Client: The target is a DUF3168 domain-containing protein from Paenibacillus: MSVIDDMVEIEAYIKALFPAAITGKQVIDEQPPANSFYIRMLNEDRETETRYHFRIDRTYQIVHFAERPDTVLANMQTIGDAVYQNEHIGPIRINGFSVSQPTMTENDLFVIIGILDTSIRQARAQETYPKINHIGVRRI

The starting nanobody, numbered sequentially along its chain, is: QVQLQESGGGLVQPGGSLRLSCAASGSGFSSYYFGWYRQPPGKQREWVATIVGETFTRYADSVKGRFAISRDNAKNTVYLQMNDLKPEDTAVYYCNAFRRRDESWGQGTQVTVSS

Predicted complex (target, then binder):
């Protein structure tokens, strides 16, 4: 599952939690609107779990803007409560979530950053065998 | 790629209760986020409730404590229990299913709260 697929899943989760919010991926608008969320990939590692599976670990940044510091904090706490209760976003396992303090921007908004630690288990490529055609061809 | 059909609307007196149902057909019910929206007469559609995963719910301030959203994955159905109904709850209620870039809406069910 790609970074793009992950960001689409995370964006959908945020839209489900905050239906009126504006969302974006990777590039933050020069003047972000109030009530907006941006998802950014920070890091990726791949680790062997078994001879048949990798674990892909990714760190995502959720950047949230709003007019008040208590609003950005409360919204990040909502995300934290949801991921704690669900433990997954679609196929993405959530291993951790941490939140910064709110900071004022130059545009009279507050910004807060959430760090989402994720993992996905992915199968290794396997040797394939030719399949027997169902129309009267016998083969191993 | 779910198709949605709401039911359970009707006329009810203030203080009454209704339970709306949203039957989903198609594949992947358990992977969708579900919500309820409403459109009061002459107003824009507004958000009412969302269920994320099995049990994480959120509500608009105007309905907190009176409405409850739930889902039954075995029946592919989402519910909205509406208690202590008020005239301002009068609206067409829509079910919404959302997953990644895939969004579906039901056709709506009318709820009228009147003496």
């Amino acid at each position: 599952m790609s970074v793009i697929d992950d960001m689409v899943e995370i964006e959908a989760y945020i839209k489900a939690l905050f239906p009126a919010a504006i969302t974006g991926k990777q590039v933050i608008d020069e003047q972000p609107p109030a009530n907006s969320f941006y998802i950014r990939m920070l890091n990726e590692d791949r680790e062997t779990e078994t001879r048949y599976h990798f674990r892909i670990d990714r760190t995502y940044q959720i950047v949230h803007f709003a007019e008040r510091p208590d609003t950005v904090l409360a919204n990040m706490q909502t995300i934290g409560d949801a991921v704690y209760q669900n433990e997954h976003i679609g196929p993405i396992r959530i291993n951790g979530f941490s939140v910064s303090q709110p900071t004022m921007t130059e545009n009279d908004l507050f910004v807060i950053i959430g760090i989402l630690d994720t993992s996905i288990r992915q199968a290794r490529a396997q040797e394939t065998y030719p399949k027997i055609n169902h129309i009267g061809v016998r083969r191993i | 790629q779910v198709q949605l059909q709401e039911s359970g609307g009707g006329l009810v007196q203030p203080g009454g209760s209704l339970r709306l149902s949203c039957a989903a057909s198609g594949s992947g019910f358990s992977s969708y986020y579900f919500g309820w929206y409403r459109q009061p007469p002459g107003k824009q559609r507004e958000w009412v409730a969302t269920i994320v995963g099995e049990t994480f719910t959120r509500y608009a301030d105007s309905v907190k404590g009176r409405f409850a959203i739930s889902r039954d994955n075995a029946k592919n159905t989402v519910y909205l229990q509406m208690n202590d109904l008020k005239p301002e709850d009068t609206a067409v209620y829509y079910c919404n299913a959302f997953r990644r870039r895939d969004e579906s809406w039901g056709q709506g069910t009318q709820v009228t709260v009147s003496s």

Consultant: Every structure and effect I describe is computed, with none measured in the laboratory.

Client: Would you expect the binder substitutions Tyr33→Trp/Arg100→Tyr to loosen its hold?

Consultant: Yes, the predicted hold is far looser. Tyr33 in CDR1 originally rests against the target's Ala12, Tyr13 and Ala16, while Arg100 in CDR3 touches Val8 and forms a salt bridge with Glu9. The mutant has no reliable placement, so added bulk and lost charge are only suspects.

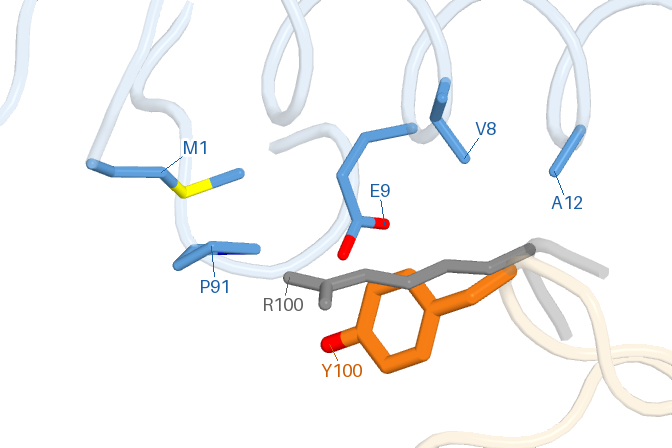
Arg100→Tyr overlaid on the earlier pose near Val8, Glu9 and Ala12, with the old side chain gray, the new orange and target residues blue. Only one of the repeated predictions is pictured each time, with dashes for its possible hydrogen bonds; only those that persist from model to model count as bonds in the text.

Client: Does Phe56→Gln/Arg100→Tyr tighten or loosen the modelled complex?

Consultant: It loosens it greatly. Phe56 in CDR2 covers the target's Leu17, Thr78, Asp81, Ala82 and Gln85. Polar glutamine may replace that ring poorly, but Tyr100 recurs and the pose is again uncertain.

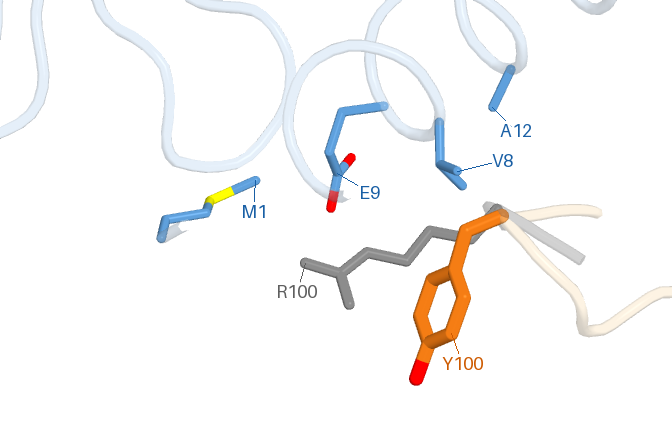
Arg100→Tyr overlaid on the earlier pose near Val8, Glu9 and Ala12.

Client: Would Phe56→Tyr/Arg100→Ile be worth keeping?

Consultant: No, predicted binding declines sharply. Position 56 merely gains a hydroxyl, while position 100 loses its charge beside the target's Glu9. Without a trustworthy pose, I cannot separate the effects.

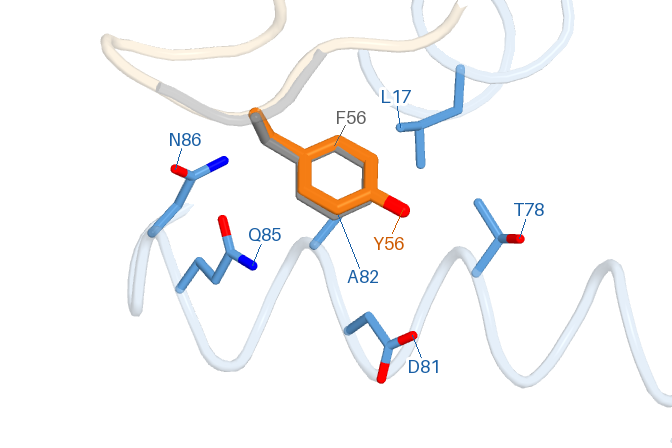
Phe56→Tyr beside Leu17, Thr78, Ala82 and Gln85.

Client: What consequence does Thr55→His/Phe98→Leu have?

Consultant: Predicted binding strengthens, and this becomes the working design. His55 in CDR2 gives up threonine's hydrogen bond to the target's Gln85. In CDR3, Leu98 meets Lys15 and Ala16, where phenylalanine met Ala12 and Lys15, and framework Tyr37 now reaches the target's Pro19. The smaller leucine may let the binder settle better, though either substitution could be responsible.

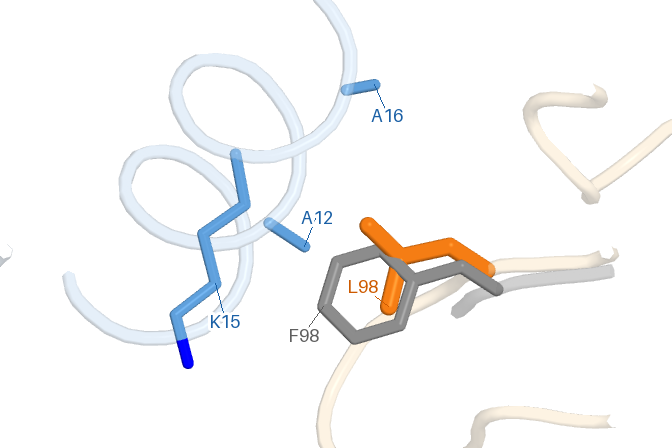
Phe98→Leu beside Ala12, Lys15 and Ala16.

Client: In which direction does Phe56→Ile/Arg100→Pro push binding?

Consultant: Predicted binding stays about level, so the working design stands. Ile56 retains only the target's Ala82 and Gln85. Pro100 lies against Val8, Glu9 and Ala12, giving up the salt bridges Arg100 makes to Asp5 and Glu9 in the working design. The binder's Arg101 picks up Asp5, perhaps compensating.

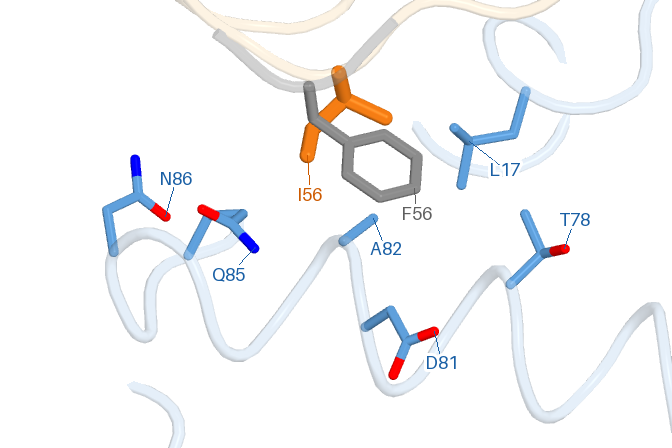
Phe56→Ile beside Leu17, Thr78, Ala82 and Gln85.

Client: Would you expect Leu98→Ile/Arg100→Thr to loosen the hold?

Consultant: Yes, considerably, in the prediction. Ile98 loses leucine's contacts with the target's Lys15 and Ala16, and Thr100 touches Val8 and Glu9 without salt bridges. Both branch close to the backbone, which may fit poorly against this helix.

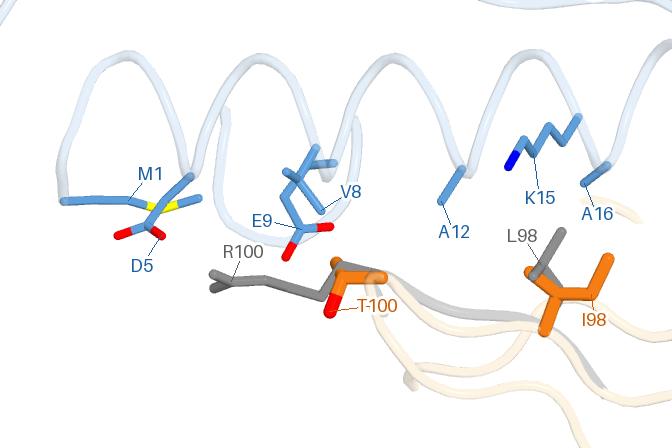
Leu98→Ile/Arg100→Thr beside Asp5, Val8, Glu9, Lys15 and Ala16.

Client: Does Tyr33→Phe/Leu98→Ile tighten or loosen the modelled complex?

Consultant: It becomes much looser, with no dependable pose. Phe33 keeps the ring that lay against the target's Ala12, Tyr13 and Ala16. Ile98 appears in another large loss, making it the likelier cause, though the missing hydroxyl could matter.

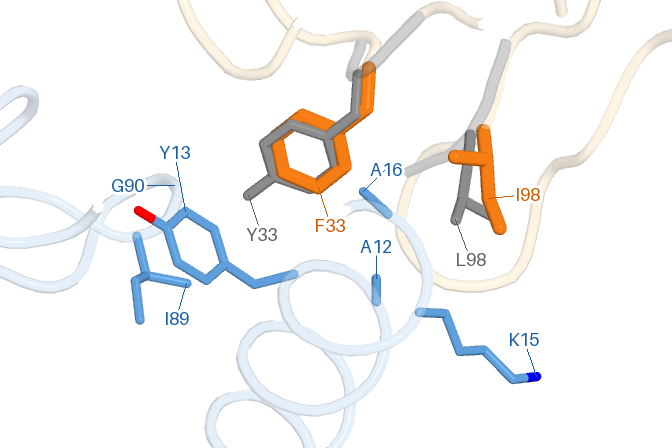
Tyr33→Phe/Leu98→Ile beside Ala12, Tyr13, Lys15 and Ala16.

Client: Would Tyr33→His/Arg100→Gly be worth keeping?

Consultant: Yes, predicted binding improves, making this the working design. His33 keeps the target's Tyr13 and Ala16, while Gly100 only grazes the helix. The binder's Leu98 gains Ala12, Val52 regains Ala16, and His55 makes a backbone hydrogen bond to Asn86, although Thr50 loses its bond to Ala16. Arginine's salt bridges are evidently dispensable, and less bulk may allow a better fit.

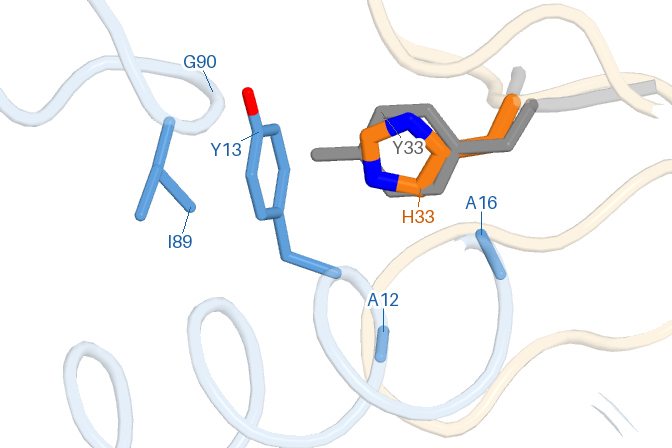
Tyr33→His beside Ala12, Tyr13 and Ala16.

Client: What consequence does Val52→Ile/His55→Thr have?

Consultant: Predicted binding weakens. Ile52 in CDR2 preserves valine's contacts with the target's Tyr13, Ala16, Leu17 and Asn86. Thr55 trades the hydrogen bond to Asn86 for bonding to Gln85. These contacts do not explain the decline.

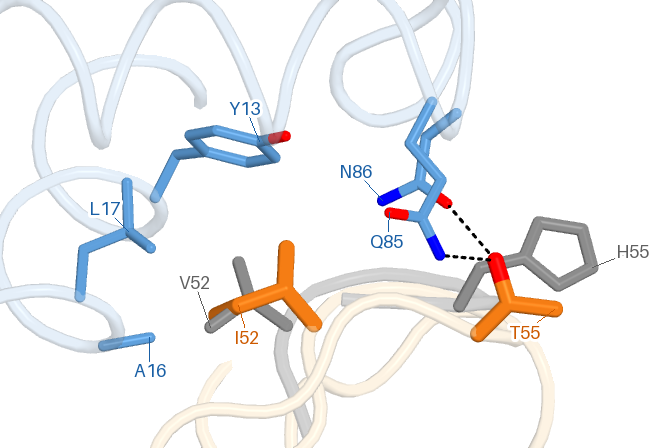
Val52→Ile/His55→Thr beside Tyr13, Leu17, Gln85 and Asn86.

Client: In which direction does Glu54→Lys/His55→Gln/Phe56→Ile/Leu98→Gly push binding?

Consultant: Steeply downward, by prediction. Lys54, like glutamate, only skims the target's Asn86, and Gln55 loses the bond there. Ile56 gives up Leu17, Thr78 and Asp81, while Gly98 abandons Ala12, Lys15 and Ala16. Since Ile56 was tolerated earlier, removing the leucine is my main suspect.

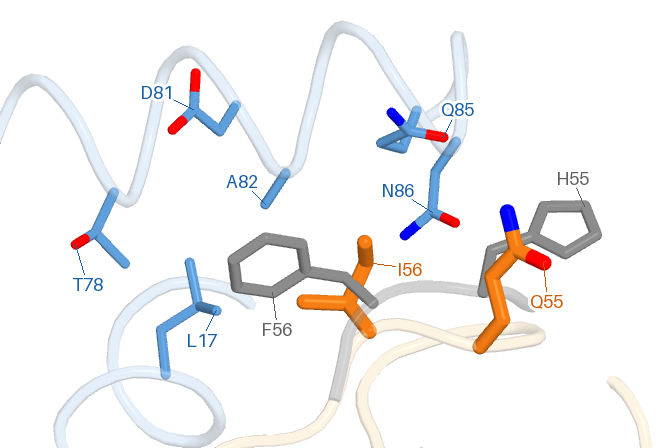
His55→Gln/Phe56→Ile beside Leu17, Ala82, Gln85 and Asn86.

Client: Would you expect His33→Tyr/Gly100→Tyr to loosen the hold?

Consultant: Yes, the modelled hold loosens. Tyr33 regains the target's Ala12, and Tyr100 lies along Val8 and Glu9 and hydrogen-bonds to Asp5. However, the binder's Val52, His55 and Leu98 lose contacts with Ala16, Asn86 and Ala12, respectively. The added bulk may shift the binder.

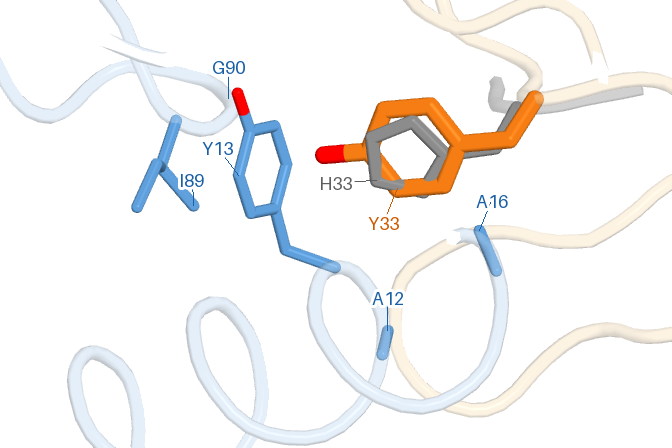
His33→Tyr beside Ala12, Tyr13 and Ala16.

Client: Does Gly100→Pro/Arg101→Val tighten or loosen the modelled complex?

Consultant: Neither, it is essentially unchanged, and the working design stays. Pro100 sits more fully against the target's Val8, Glu9 and Ala12, while Val101 loses arginine's contact with Val8 and Leu98 loses Ala12. Gains and losses may cancel.

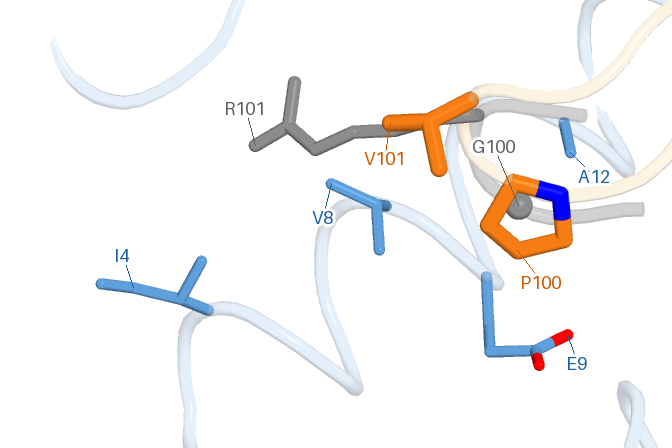
Gly100→Pro/Arg101→Val beside Val8, Glu9 and Ala12.

Client: Would His55→Arg/Phe56→Met be worth keeping?

Consultant: No, predicted binding declines. Arg55 loses the backbone bond to the target's Asn86, and Met56 retains only Leu17 and Ala82. A flexible chain may cover this patch less well than a flat ring, although the substitutions cannot be judged separately.

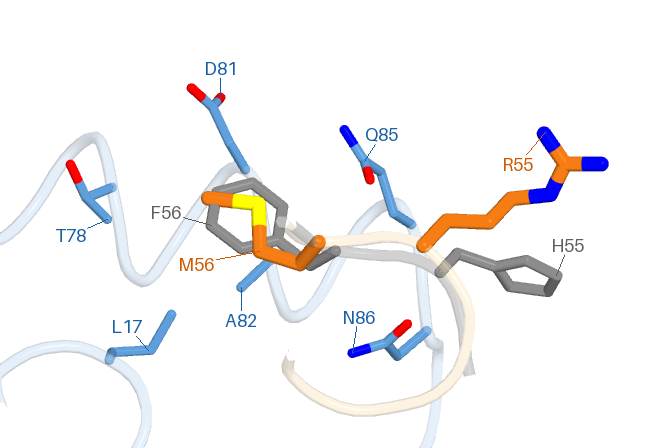
His55→Arg/Phe56→Met beside Leu17, Ala82, Gln85 and Asn86.

Client: What consequence does His33→Tyr/Arg101→Tyr have?

Consultant: Hardly any for predicted binding, so it is not adopted. Tyr33 adds the target's Ala12 and a hydrogen bond to Gly90's backbone, Tyr101 bonds to Asp5, and the binder's Arg99 pairs with Glu9. Against that, Val52 loses Ala16 and Leu17. Tyr33 being tolerated here points toward Tyr100 in the earlier His33→Tyr/Gly100→Tyr decline.

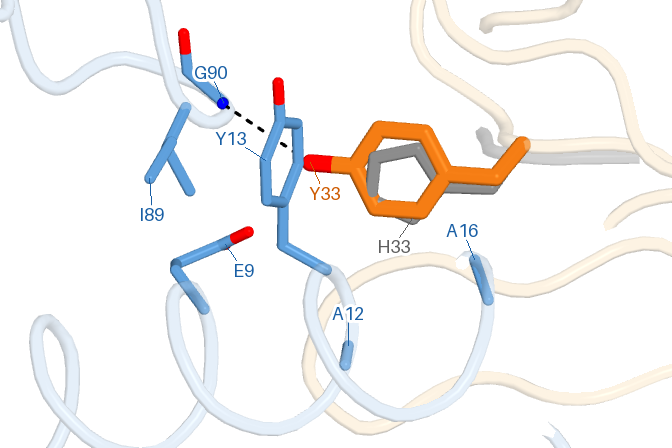
His33→Tyr beside Ala12, Tyr13, Ala16 and Gly90.

Client: In which direction does Val52→Ser/Arg101→Lys push binding?

Consultant: Far downward, in the prediction. Lys101 keeps both the charge and the contact with the target's Val8. Ser52 adds a hydrogen bond to Asn86 but leaves Tyr13, Ala16 and Leu17, and that lost hydrophobic contact is the likely cost.

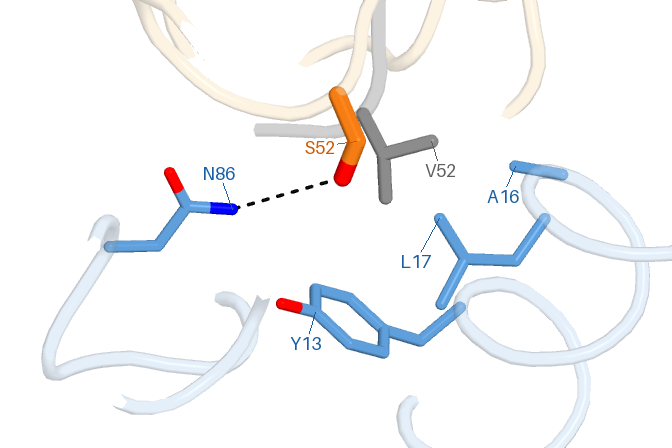
Val52→Ser beside Tyr13, Ala16, Leu17 and Asn86.

Client: Would you expect His33→Val/Val52→Leu/Glu54→Tyr/Leu98→Phe to loosen the hold?

Consultant: Yes, the predicted loss is large. Val33 removes the ring facing the target's Tyr13 and Ala16, while Leu52 and Phe98 add bulk along the same helix and Tyr54 adds it near Asn86. The placement is too uncertain to identify a cause.

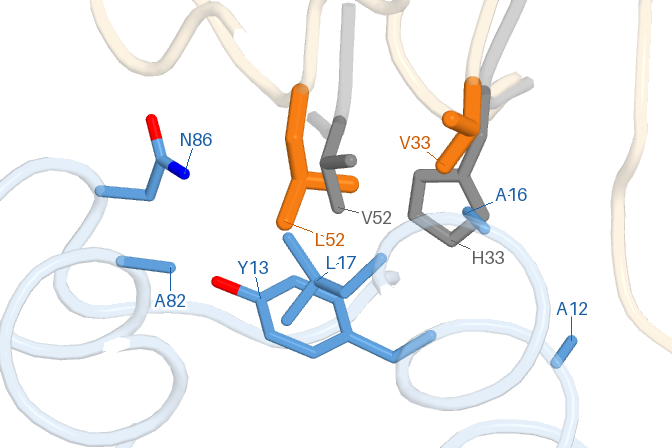
His33→Val/Val52→Leu beside Tyr13, Ala16 and Leu17.

Client: Does His33→Tyr/Val52→Leu/Gly53→Gln/Glu54→Thr tighten or loosen the modelled complex?

Consultant: It tightens it, giving a new working design. Tyr33 regains the target's Ala12, and Leu52 touches Tyr13 and Leu17. Gln53 only brushes Asn86, but Thr54 settles against Gln85 and Asn86. The backbone bonds to Asn86 disappear, while the binder's Thr50 bonds to Ala16 and Arg99 pairs with Glu9. A better CDR2 fit is plausible, though no substitution is isolated.

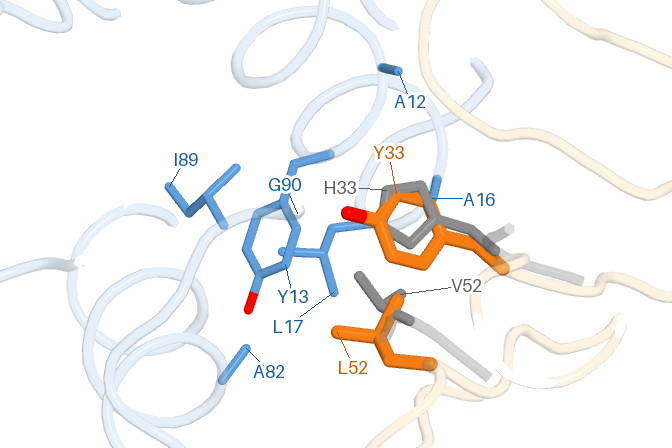
His33→Tyr/Val52→Leu beside Ala12, Tyr13, Ala16 and Leu17.

Client: Would Tyr33→Thr/Arg99→Glu be worth keeping?

Consultant: No, predicted binding falls sharply. Thr33 reaches only the target's Ala16, and Glu99 loses the salt bridge to Glu9, whose like charge may repel it. The binder's Leu98 also loses Lys15 and Ala16.

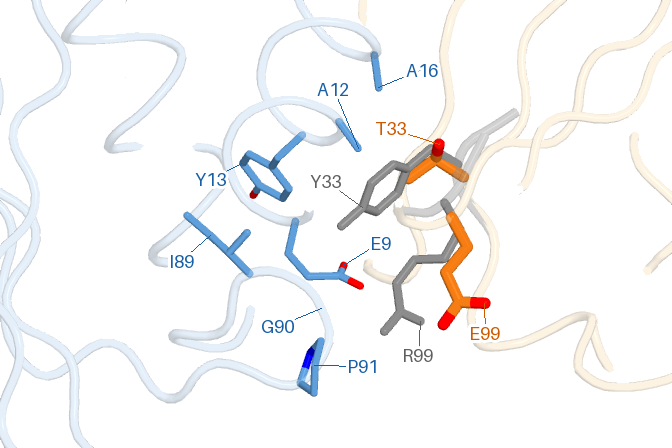
Tyr33→Thr/Arg99→Glu beside Glu9, Ala12, Tyr13 and Ala16.

Client: Which design is best overall?

Consultant: The one carrying Val52→Leu/Gly53→Gln/Glu54→Thr/Thr55→His/Phe98→Leu/Arg100→Gly, with Tyr33 restored. It has a confidently modelled interface and far better predicted binding than the start: QVQLQESGGGLVQPGGSLRLSCAASGSGFSSYYFGWYRQPPGKQREWVATILQTHFTRYADSVKGRFAISRDNAKNTVYLQMNDLKPEDTAVYYCNALRGRDESWGQGTQVTVSS

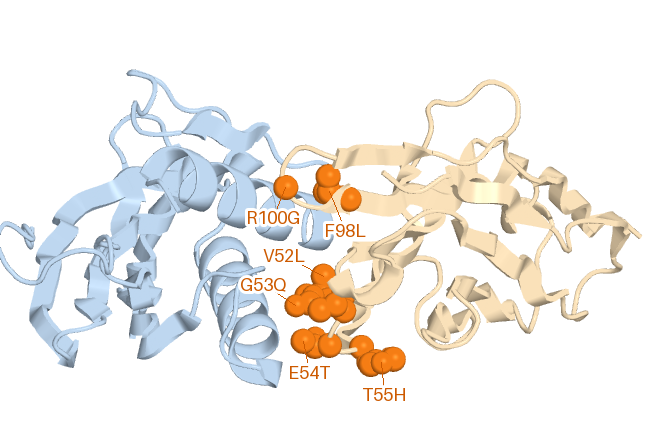
The final complex, target pale blue and binder pale orange, with side chains that differ from the start as orange spheres.

Client: What does this target want from a binder?

Consultant: The predictions favor close, largely hydrophobic coverage of the target's helix from Ala12 to Leu17. On the binder, that means tyrosine or histidine at 33, valine or leucine at 52, and leucine at 98. Phe56 gives the broadest coverage of the patch around Leu17 and Ala82, though isoleucine is tolerated in one combination. Thr54 and His55 suit the edge near Gln85 and Asn86.

The binder's Tyr37 and Trp47 meet the target's Pro19, while Thr50 and Arg58 hydrogen-bond to the backbone of Ala16 and Leu17. Those positions are never varied, so their importance is inferred. Near the acidic Glu9, the predictions favor arginine at 99 and a compact glycine or proline at 100.

They argue against small side chains at 33, serine at 52, isoleucine or glycine at 98, glutamate at 99, and tyrosine, isoleucine or threonine at 100. Each preference rests on combined substitutions, but overall a snug fit appears to matter more than extra hydrogen bonds.